Redesigning a minibinder for a cupin family protein

The target was a cupin family protein from Verrucomicrobiota.

Target sequence: MRAEEVVERLELERIEHEGGFFRRIHTGETDASGRARSTTIYALFTREEFSALHRLDAVEQFFFLDGDAFEVFRIGEDGAGRWDVLGRDFEKGESPHLVFEPGLWFGGAPLVDGENGWTLMSCVVTPGFEWEGFEIGQRDELVATYPECGDAVRRLTR

Starting binder sequence: GKEFIAKISNDEASVVAYEEDGKYYIIVADGKGNVLEVVEVDNLDQLDAALRKLVRKYRENRKMASALFDARVAVRRKRQRLAAQ

A model of the two together, with the target as the first chain:
């Protein structure tokens, strides 16, 4: 199945700034601060429409659903970068679920040698997603701040 | 005395969030130390909501918005720790 068919069948829309396609599928009840308790989306990424490096003011969880395994890059509090793989192949060390802590940079793309060319996942943000709690990574600033991550930063920024 | 929740600075912004005597405060200053915002609220939920508004207010000044974002992350981490107790 081509990425375009998945986008059509799941009624996904393009994600501004980060890249990829999504549809909000659940919004939790509003808490006392006026923010949803959680938000859940379908997200589909391709190598062209990859998840550009970003950070949230909330916990984000990725749950693998279908397609190619998804390589994830993240920068820890110590400034060290690491790659993880979201997927179902336990023998290769892939994890079907990844958790991203608030304030830290992360992003990713489907593996280059994948057969489908796309990855479908569900993303849960707790407390719920809002644009005031989203920051897209700027290539020049991230390379300057994390010089040892330069190759990954250049690959995962627009 | 003051119990600091966040002390964030960069070349264009300084953002301090703290608790004192059961009240919560935000002080925002520019890169020259001029105070731009002083906020007093009663609890951490209101502190988070105030930072949300400040992030929106300064969204066109990327360094200021980033400092406010970092302060908001620190406030949310404190809320999470207290809720887990």
């Amino acid at each position: 199945m081509r990425a375009e068919e998945v986008v059509e069948r799941l009624e996904l829309e393009r994600i501004e700034h980060e890249g990829g396609f999504f549809r909000r599928i659940h919004t939790g009840e509003t808490d006392a601060s006026g923010r949803a308790r959680s938000t859940t989306i379908y997200a589909l990424f391709t190598r062209e429409e990859f998840s550009a490096l970003h950070r949230l003011d909330a916990v984000e969880q990725f749950f693998f659903l279908d397609g190619d395994a998804f390589e994830v890059f993240r920068i820890g509090e110590d400034g060290a970068g690491r790659w993880d793989v979201l997927g179902r192949d336990f023998e290769k060390g892939e994890s079907p679920h990844l958790v991203f802590e608030p304030g830290l940079w992360f992003g990713g793309a489907p593996l280059v040698d994948g057969e489908n060319g796309w990855t479908l996942m569900s993303c849960v943000v707790t407390p719920g997603f809002e644009w005031e709690g989203f920051e897209i990574g700027q290539r020049d600033e991230l390379v300057a701040t994390y010089p040892e991550c330069g190759d990954a930063v250049r690959r995962l920024t627009r | 005395g003051k119990e600091f929740i966040a002390k964030i600075s960069n070349d264009e912004a300084s953002v301090v969030a703290y608790e004192e005597d059961g009240k919560y405060y935000i002080i925002v200053a520019d890169g020259k130390g001029n105070v731009l915002e002083v906020v007093e609220v009663d609890n951490l939920d209101q502190l988070d909501a105030a930072l949300r508004k400040l992030v929106r207010k300064y969204r066109e000044n990327r360094k200021m918005a980033s400092a406010l974002f970092d302060a908001r992350v620190a406030v949310r981490r404190k809320r999470q720790r207290l809720a887990a107790q």

All structures and binding outcomes described here were computed, not measured.

Round 1 took the starting design as the reference, the best design so far, and made the change Asp70Ser in the binder's second helix. Asp70 had formed a salt bridge with the target's Arg55. The variant was predicted to bind more weakly and was dropped. It could not be placed reliably on the target, but a short, neutral serine presumably could not replace the charge pairing.

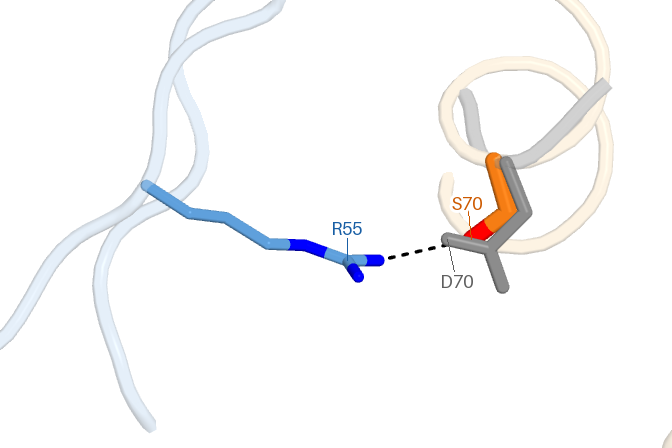
Asp70Ser beside the target's Arg55, with the old side chain in gray, the new one in orange and target residues in blue. The close-ups each come from a single predicted structure, whose polar contacts are dashed; the description keeps to bonds found in a majority of the models.

Round 2 tried Arg52His in the first helix, where the arginine lay against the target's Glu130 and Glu132 and formed a salt bridge with Glu130. With this change, the binder was expected to bind far less tightly, so Arg52 stayed. No dependable bound structure emerged. Histidine, shorter and mostly uncharged, was probably a poor partner for this acidic loop.

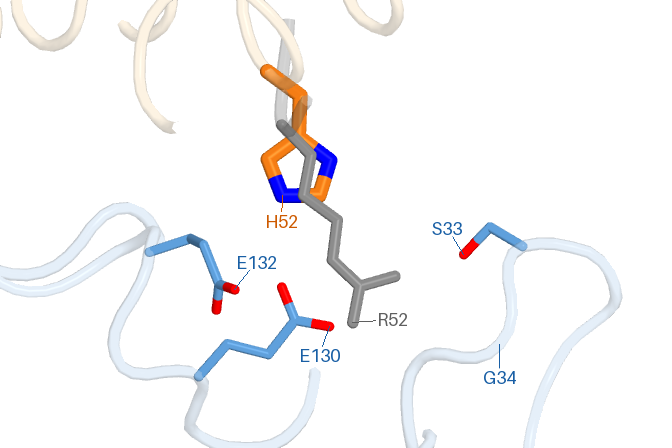
Arg52His with the target's Ser33, Gly34, Glu130 and Glu132.

Round 3 introduced Ala65Arg in the second helix, where alanine had no lasting contact with the target. The prediction was stronger binding, and the variant became the reference. Arg65 hydrogen-bonded to the target's backbone at Trp131 and Phe134. Its long side chain likely brought hydrogen bond donors to carbonyl groups that alanine could not engage.

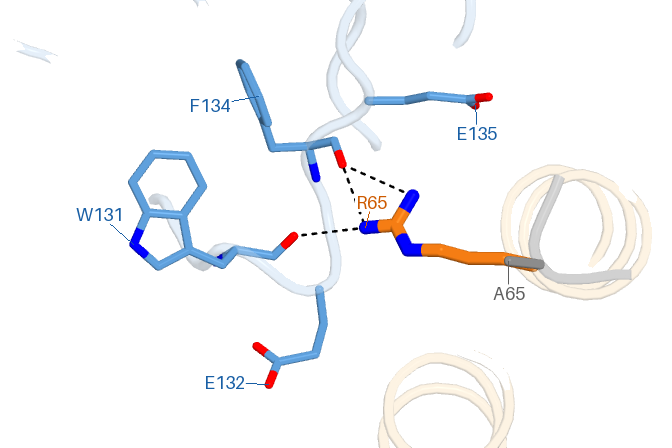
Ala65Arg with the target's Trp131, Glu132, Phe134 and Glu135.

Round 4 tested Arg62Pro in the same helix. Arg62 had rested against the target's Glu141 in a salt bridge. The variant was modelled as a weaker binder and set aside. Proline made no stable contact, so the lost charge pair was a plausible cause, as was proline's tendency to disturb helices.

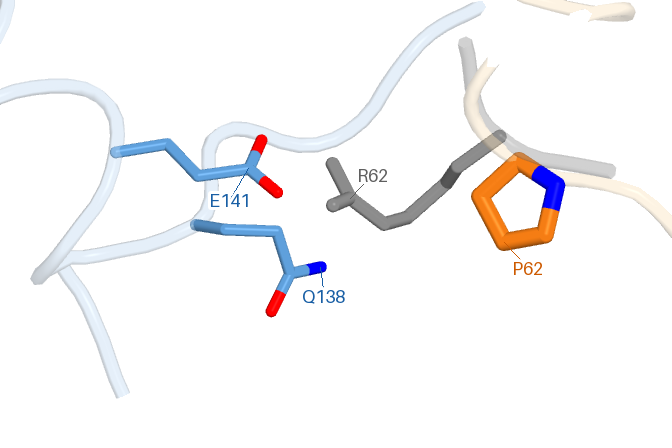
Arg62Pro with the target's Gln138 and Glu141.

Round 5 made the change Arg72Asn in the second helix. Arg72 had formed salt bridges with the target's Asp57 and Glu130 while sitting near its Arg35. Predicted affinity was much higher, and this became the reference. Asn72 hydrogen-bonded to Asp57. Elsewhere, the binder's Asp45 settled against the target's Ala32 and Ser33, and its Asp48 against Ser33, while binder Arg52 left target Glu132 and binder Ser66 lost a hydrogen bond to target Arg55. A smaller, neutral residue may have relieved repulsion from Arg35 and let the first helix fit better, outweighing the lost salt bridges.

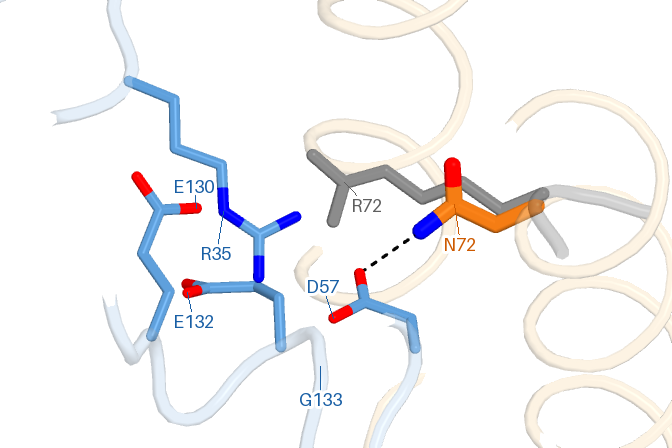
Arg72Asn with the target's Arg35, Asp57, Glu130, Glu132 and Gly133.

Round 6 tried Arg79Ile, further along the second helix, where the arginine only grazed the target's Ser33. Carrying it, the binder was predicted to bind about as well as the reference, which was retained. Ile79 found no lasting partner, and a few contacts shifted elsewhere, suggesting that this position contributed little.

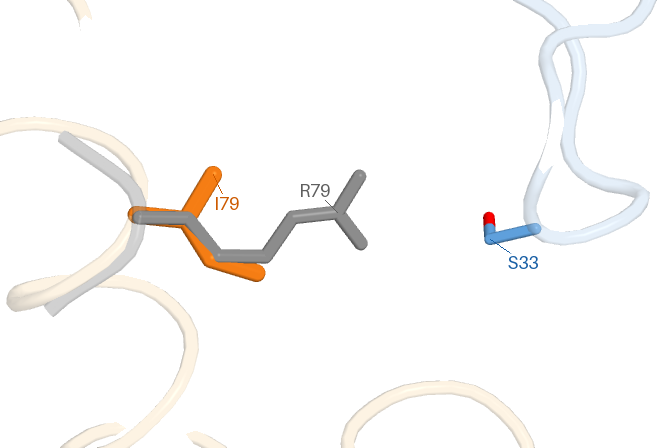
Arg79Ile with the target's Ser33.

Round 7 combined Arg52Tyr, Arg56His and Gln80Trp. By now Arg52 hydrogen-bonded to the side chain and backbone of the target's Ser33, lay against its Arg35 and paired with its Glu130. Arg56, in the first helix, formed a salt bridge with target Glu132, while Gln80, in the second, brushed target Val59, Glu101 and Pro102. The variant was predicted to bind much more weakly and was discarded. Tyr52 and His56 hydrogen-bonded to Glu130 and Glu132 respectively, and Trp80 lay against target Ala58, Val59 and Pro102. Losing the salt bridges and the first helix's hold on Ser33 may have outweighed the new packing, though no single change could be blamed.

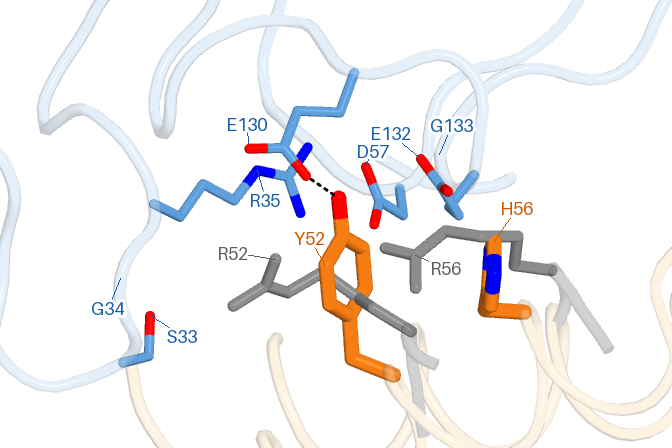
Arg52Tyr and Arg56His with target residues including Ser33, Arg35, Glu130 and Glu132.

Round 8 combined Arg52Ser, Arg65Val and Phe69Ile. Arg52 had linked the target's Ser33 and Glu130, Arg65 had bonded to its backbone, and Phe69, in the second helix, had nestled among target residues Arg55 to Asp57 and Gly133 to Glu135. The binder was expected to bind far less tightly, and the reference stood. Its position on the target was too uncertain to read contacts from. Each replacement was smaller and may have fallen short of its partners, but their effects could not be separated.

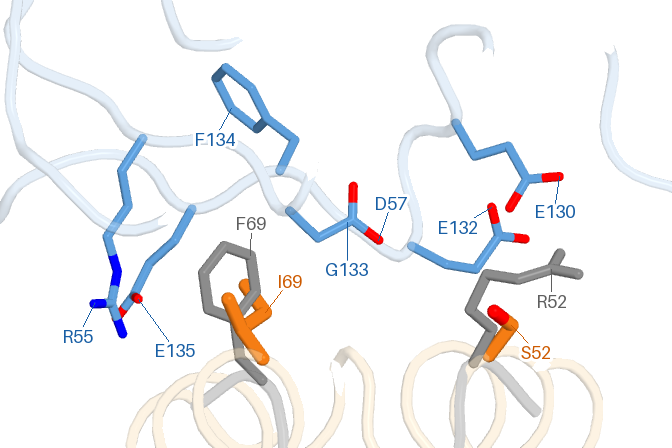
Phe69Ile and Arg52Ser with target residues including Arg55, Asp57, Glu130 and Phe134.

Round 9 brought together Ser14Glu, Ala29Glu and Arg62Lys. Ser14 and Ala29, in the binder's second and third strands, had no persistent target contacts, while Arg62 paired with target Glu141. On this prediction, the changes made binding stronger, and all three entered the reference. Lys62 kept the salt bridge, neither glutamate engaged the target, and the binder's Ala49 now touched target Ser33. These contacts did not clearly explain the gain or show which change produced it.

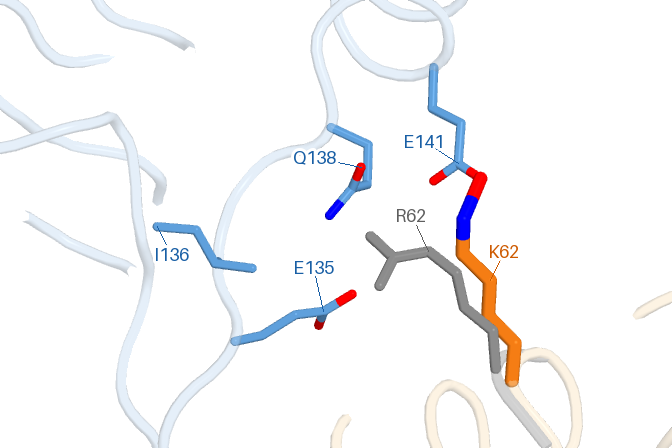
Arg62Lys with the target's Glu135, Ile136, Gln138 and Glu141.

Round 10 tested Arg52Lys alone, at the arginine that touched the target's Ser33, Arg35 and Glu130. The variant was modelled as a far weaker binder and was not kept. Lys52 preserved the Glu130 salt bridge and touched target Glu132, but made no hydrogen bonds to Ser33. The binder's Asp45, Asp48 and Ala49 also lost contacts with the target's Ala32 or Ser33. Positive charge was apparently not enough: arginine's branched guanidinium group could probably hold Ser33 and Glu130 together in a way that lysine's amine could not.

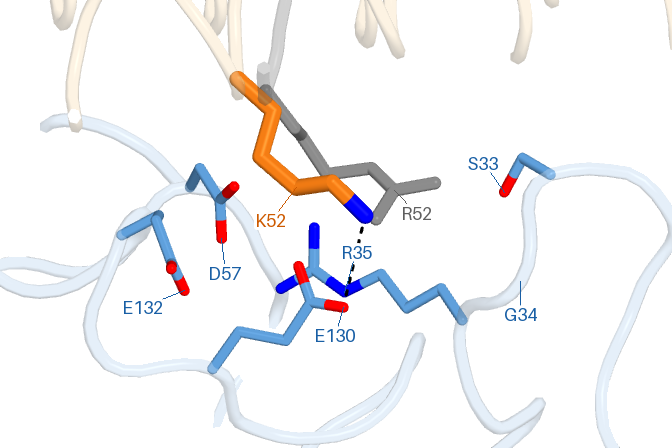
Arg52Lys with target residues including Ser33, Arg35, Glu130 and Glu132.

Round 11 combined Arg76Ser, Arg77Lys and Gln80Arg in the second helix. Arg76 had bonded to the backbone of target Asp57 and leaned on target Pro102 and Pro127. Arg77 had paired with target Glu77 and bonded to the backbone of Pro102, a residue Gln80 also touched. Computed affinity was much lower, so the reference remained. Ser76 kept the backbone bond but left both prolines, and Lys77 merely rested against Pro102. Arg80 packed against target Val59 and Pro102 and gained a salt bridge with Glu101, as did binder Arg79 with target Asp31. Those gains seemingly could not offset the combined losses.

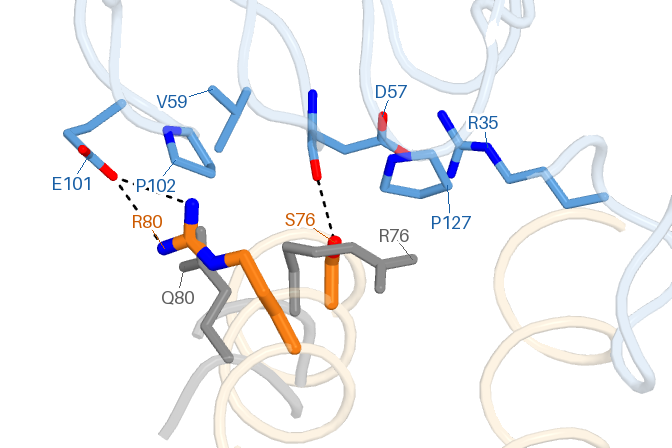
Arg76Ser and Gln80Arg with target residues including Asp57, Val59, Glu101, Pro102 and Pro127.

Round 12 placed Asp45Glu, Arg52Lys and Val55Leu in the first helix. Asp45 had touched the target's Ala32 and Ser33, Arg52 had linked its Ser33 and Glu130, and Val55 had lain against its Glu132. Carrying these changes, the binder was predicted to be far weaker than the reference, and none was adopted. Lys52 again kept the salt bridge, but the helix lost its contacts with Ala32 and Ser33, and Leu55 only skimmed Glu132. Given round 10, Arg52Lys could have accounted for the drop, leaving the other changes hard to judge.

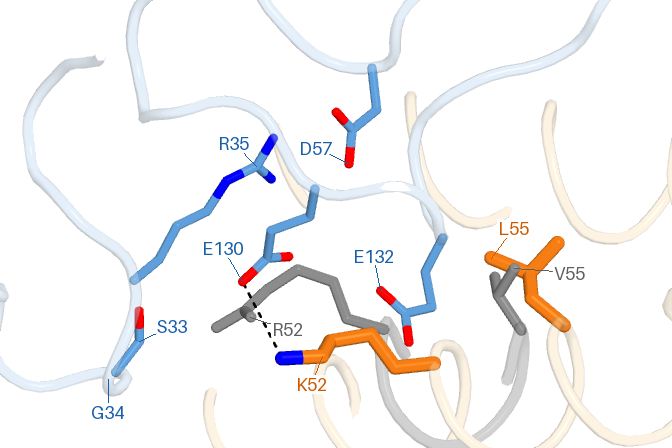
Arg52Lys and Val55Leu with target residues including Ser33, Arg35, Glu130 and Glu132.

Round 13 tried Ala49Lys in the first helix, where alanine sat against the target's Ser33. Predicted binding was roughly on par with the reference, so alanine stayed. Lys49 touched the same serine, suggesting that there was room for a longer side chain but no partner for its charge.

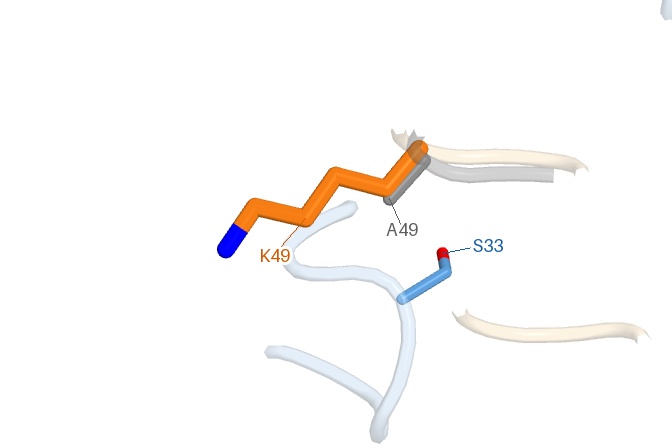
Ala49Lys with the target's Ser33.

Round 14 tested Arg65Ser. In the reference, Arg65 hydrogen-bonded to the target's backbone at Trp131, Glu132 and Phe134. With serine, the binder was expected to bind far less tightly, and Arg65 was retained. Ser65 had no stable contact, and packing against target Ser33 and Pro102 diminished elsewhere. Like the original alanine, serine was probably too short to reach that backbone.

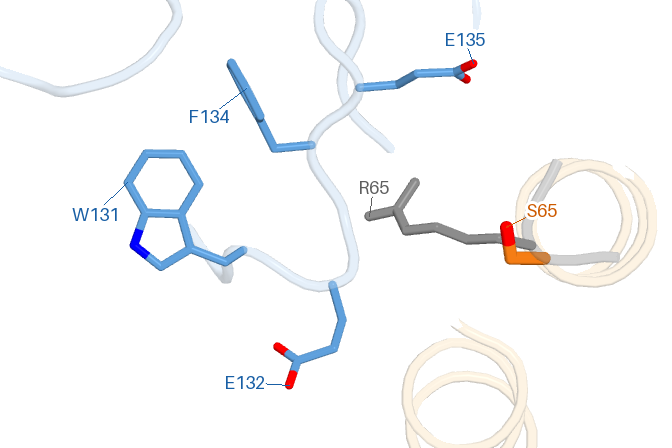
Arg65Ser with the target's Trp131, Glu132, Phe134 and Glu135.

Round 15 combined Asp45Gln, Asn72Ala and Arg76Ser. Asp45 had touched the target's Ala32 and Ser33, Asn72 and Arg76 had hydrogen-bonded to its Asp57, and Arg76 had also met its Pro102 and Pro127. The prediction was much weaker binding, and the changes were dropped. Gln45 and Ala72 scarcely reached the target, while Ser76 kept its contacts with Asp57 and Pro102 but lost Pro127. The binder's Asp48 left Ser33 to pair with target Arg35, close to the like-charged Asp57. A looser hold on Ser33 and Asp57 was a likely cause, though each change's share was unknown.

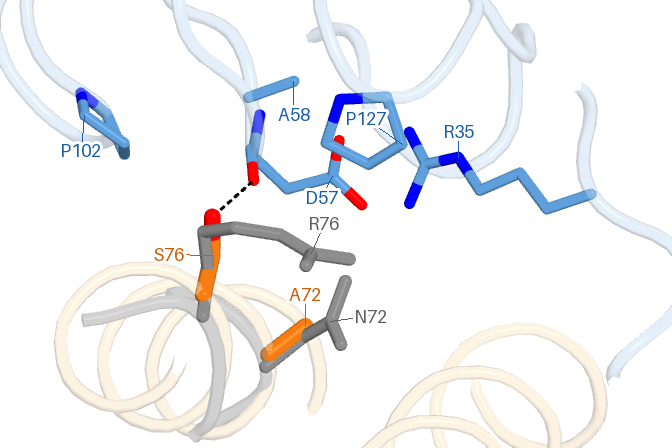
Arg76Ser and Asn72Ala with the target's Arg35, Asp57, Ala58, Pro102 and Pro127.

Round 16 tried Asn72Tyr, at the asparagine that hydrogen-bonded to the target's Asp57. The variant was modelled as a far weaker binder and set aside. There was no trustworthy bound structure to explain why, but the aromatic ring may have been too bulky for the space near the target's Arg35 and Asp57.

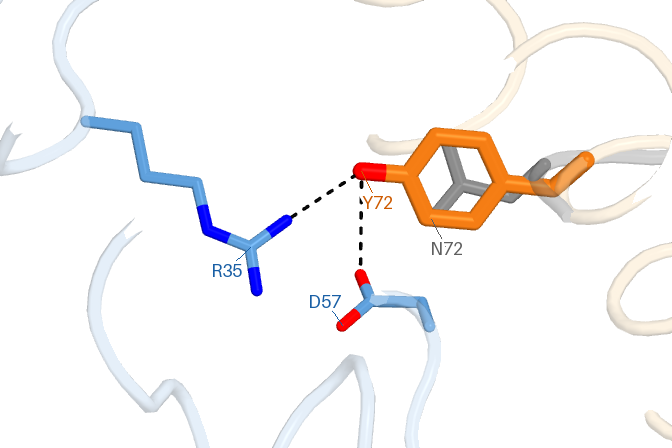
Asn72Tyr with the target's Arg35 and Asp57.

The best design overall came from round 9 and carried Ser14Glu, Ala29Glu, Arg62Lys, Ala65Arg and Arg72Asn. It was predicted to bind far more strongly than the start, with a confidently modelled interface.

Final binder sequence: GKEFIAKISNDEAEVVAYEEDGKYYIIVEDGKGNVLEVVEVDNLDQLDAALRKLVRKYRENKKMRSALFDANVAVRRKRQRLAAQ

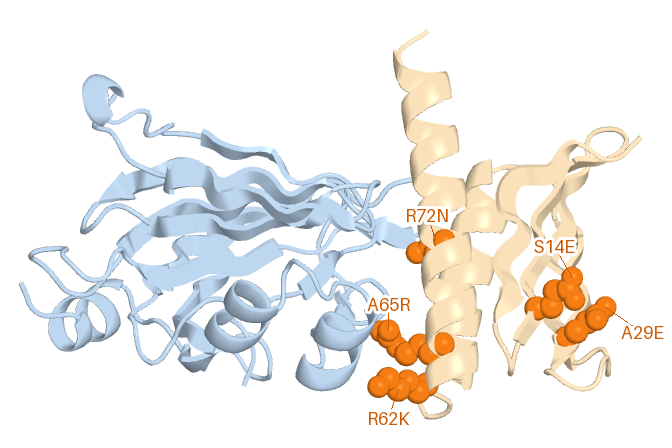
The final complex, with the target in pale blue, the binder in pale orange and side chains that differ from the start as orange spheres.

The predictions favored a binder that met this target with two helices. On the first, they favored arginine at position 52, joining the target's Ser33 and Glu130, with Asp45, Asp48 and Ala49 resting on the Ser33 loop and Val55 and Arg56 meeting target Glu132. On the second, they favored a long hydrogen bond donor, arginine, at 65 to reach the target's backbone, and a compact, neutral, polar asparagine at 72 for target Asp57. They also favored an acid at 70 facing target Arg55 and a positive charge at 62 facing target Glu141. The binder's Phe69, Arg76 and Arg77 looked worth keeping for their packing and polar contacts, although they were only changed in groups, and its Val73 packed into the interface but went untested. Binder positions 49 and 79 each tolerated the substitution tried. The predictions argued against replacing Arg52, even with lysine, and against proline at 62, a short side chain at 65, losing the charge at 70, or a bulky or positive residue at 72.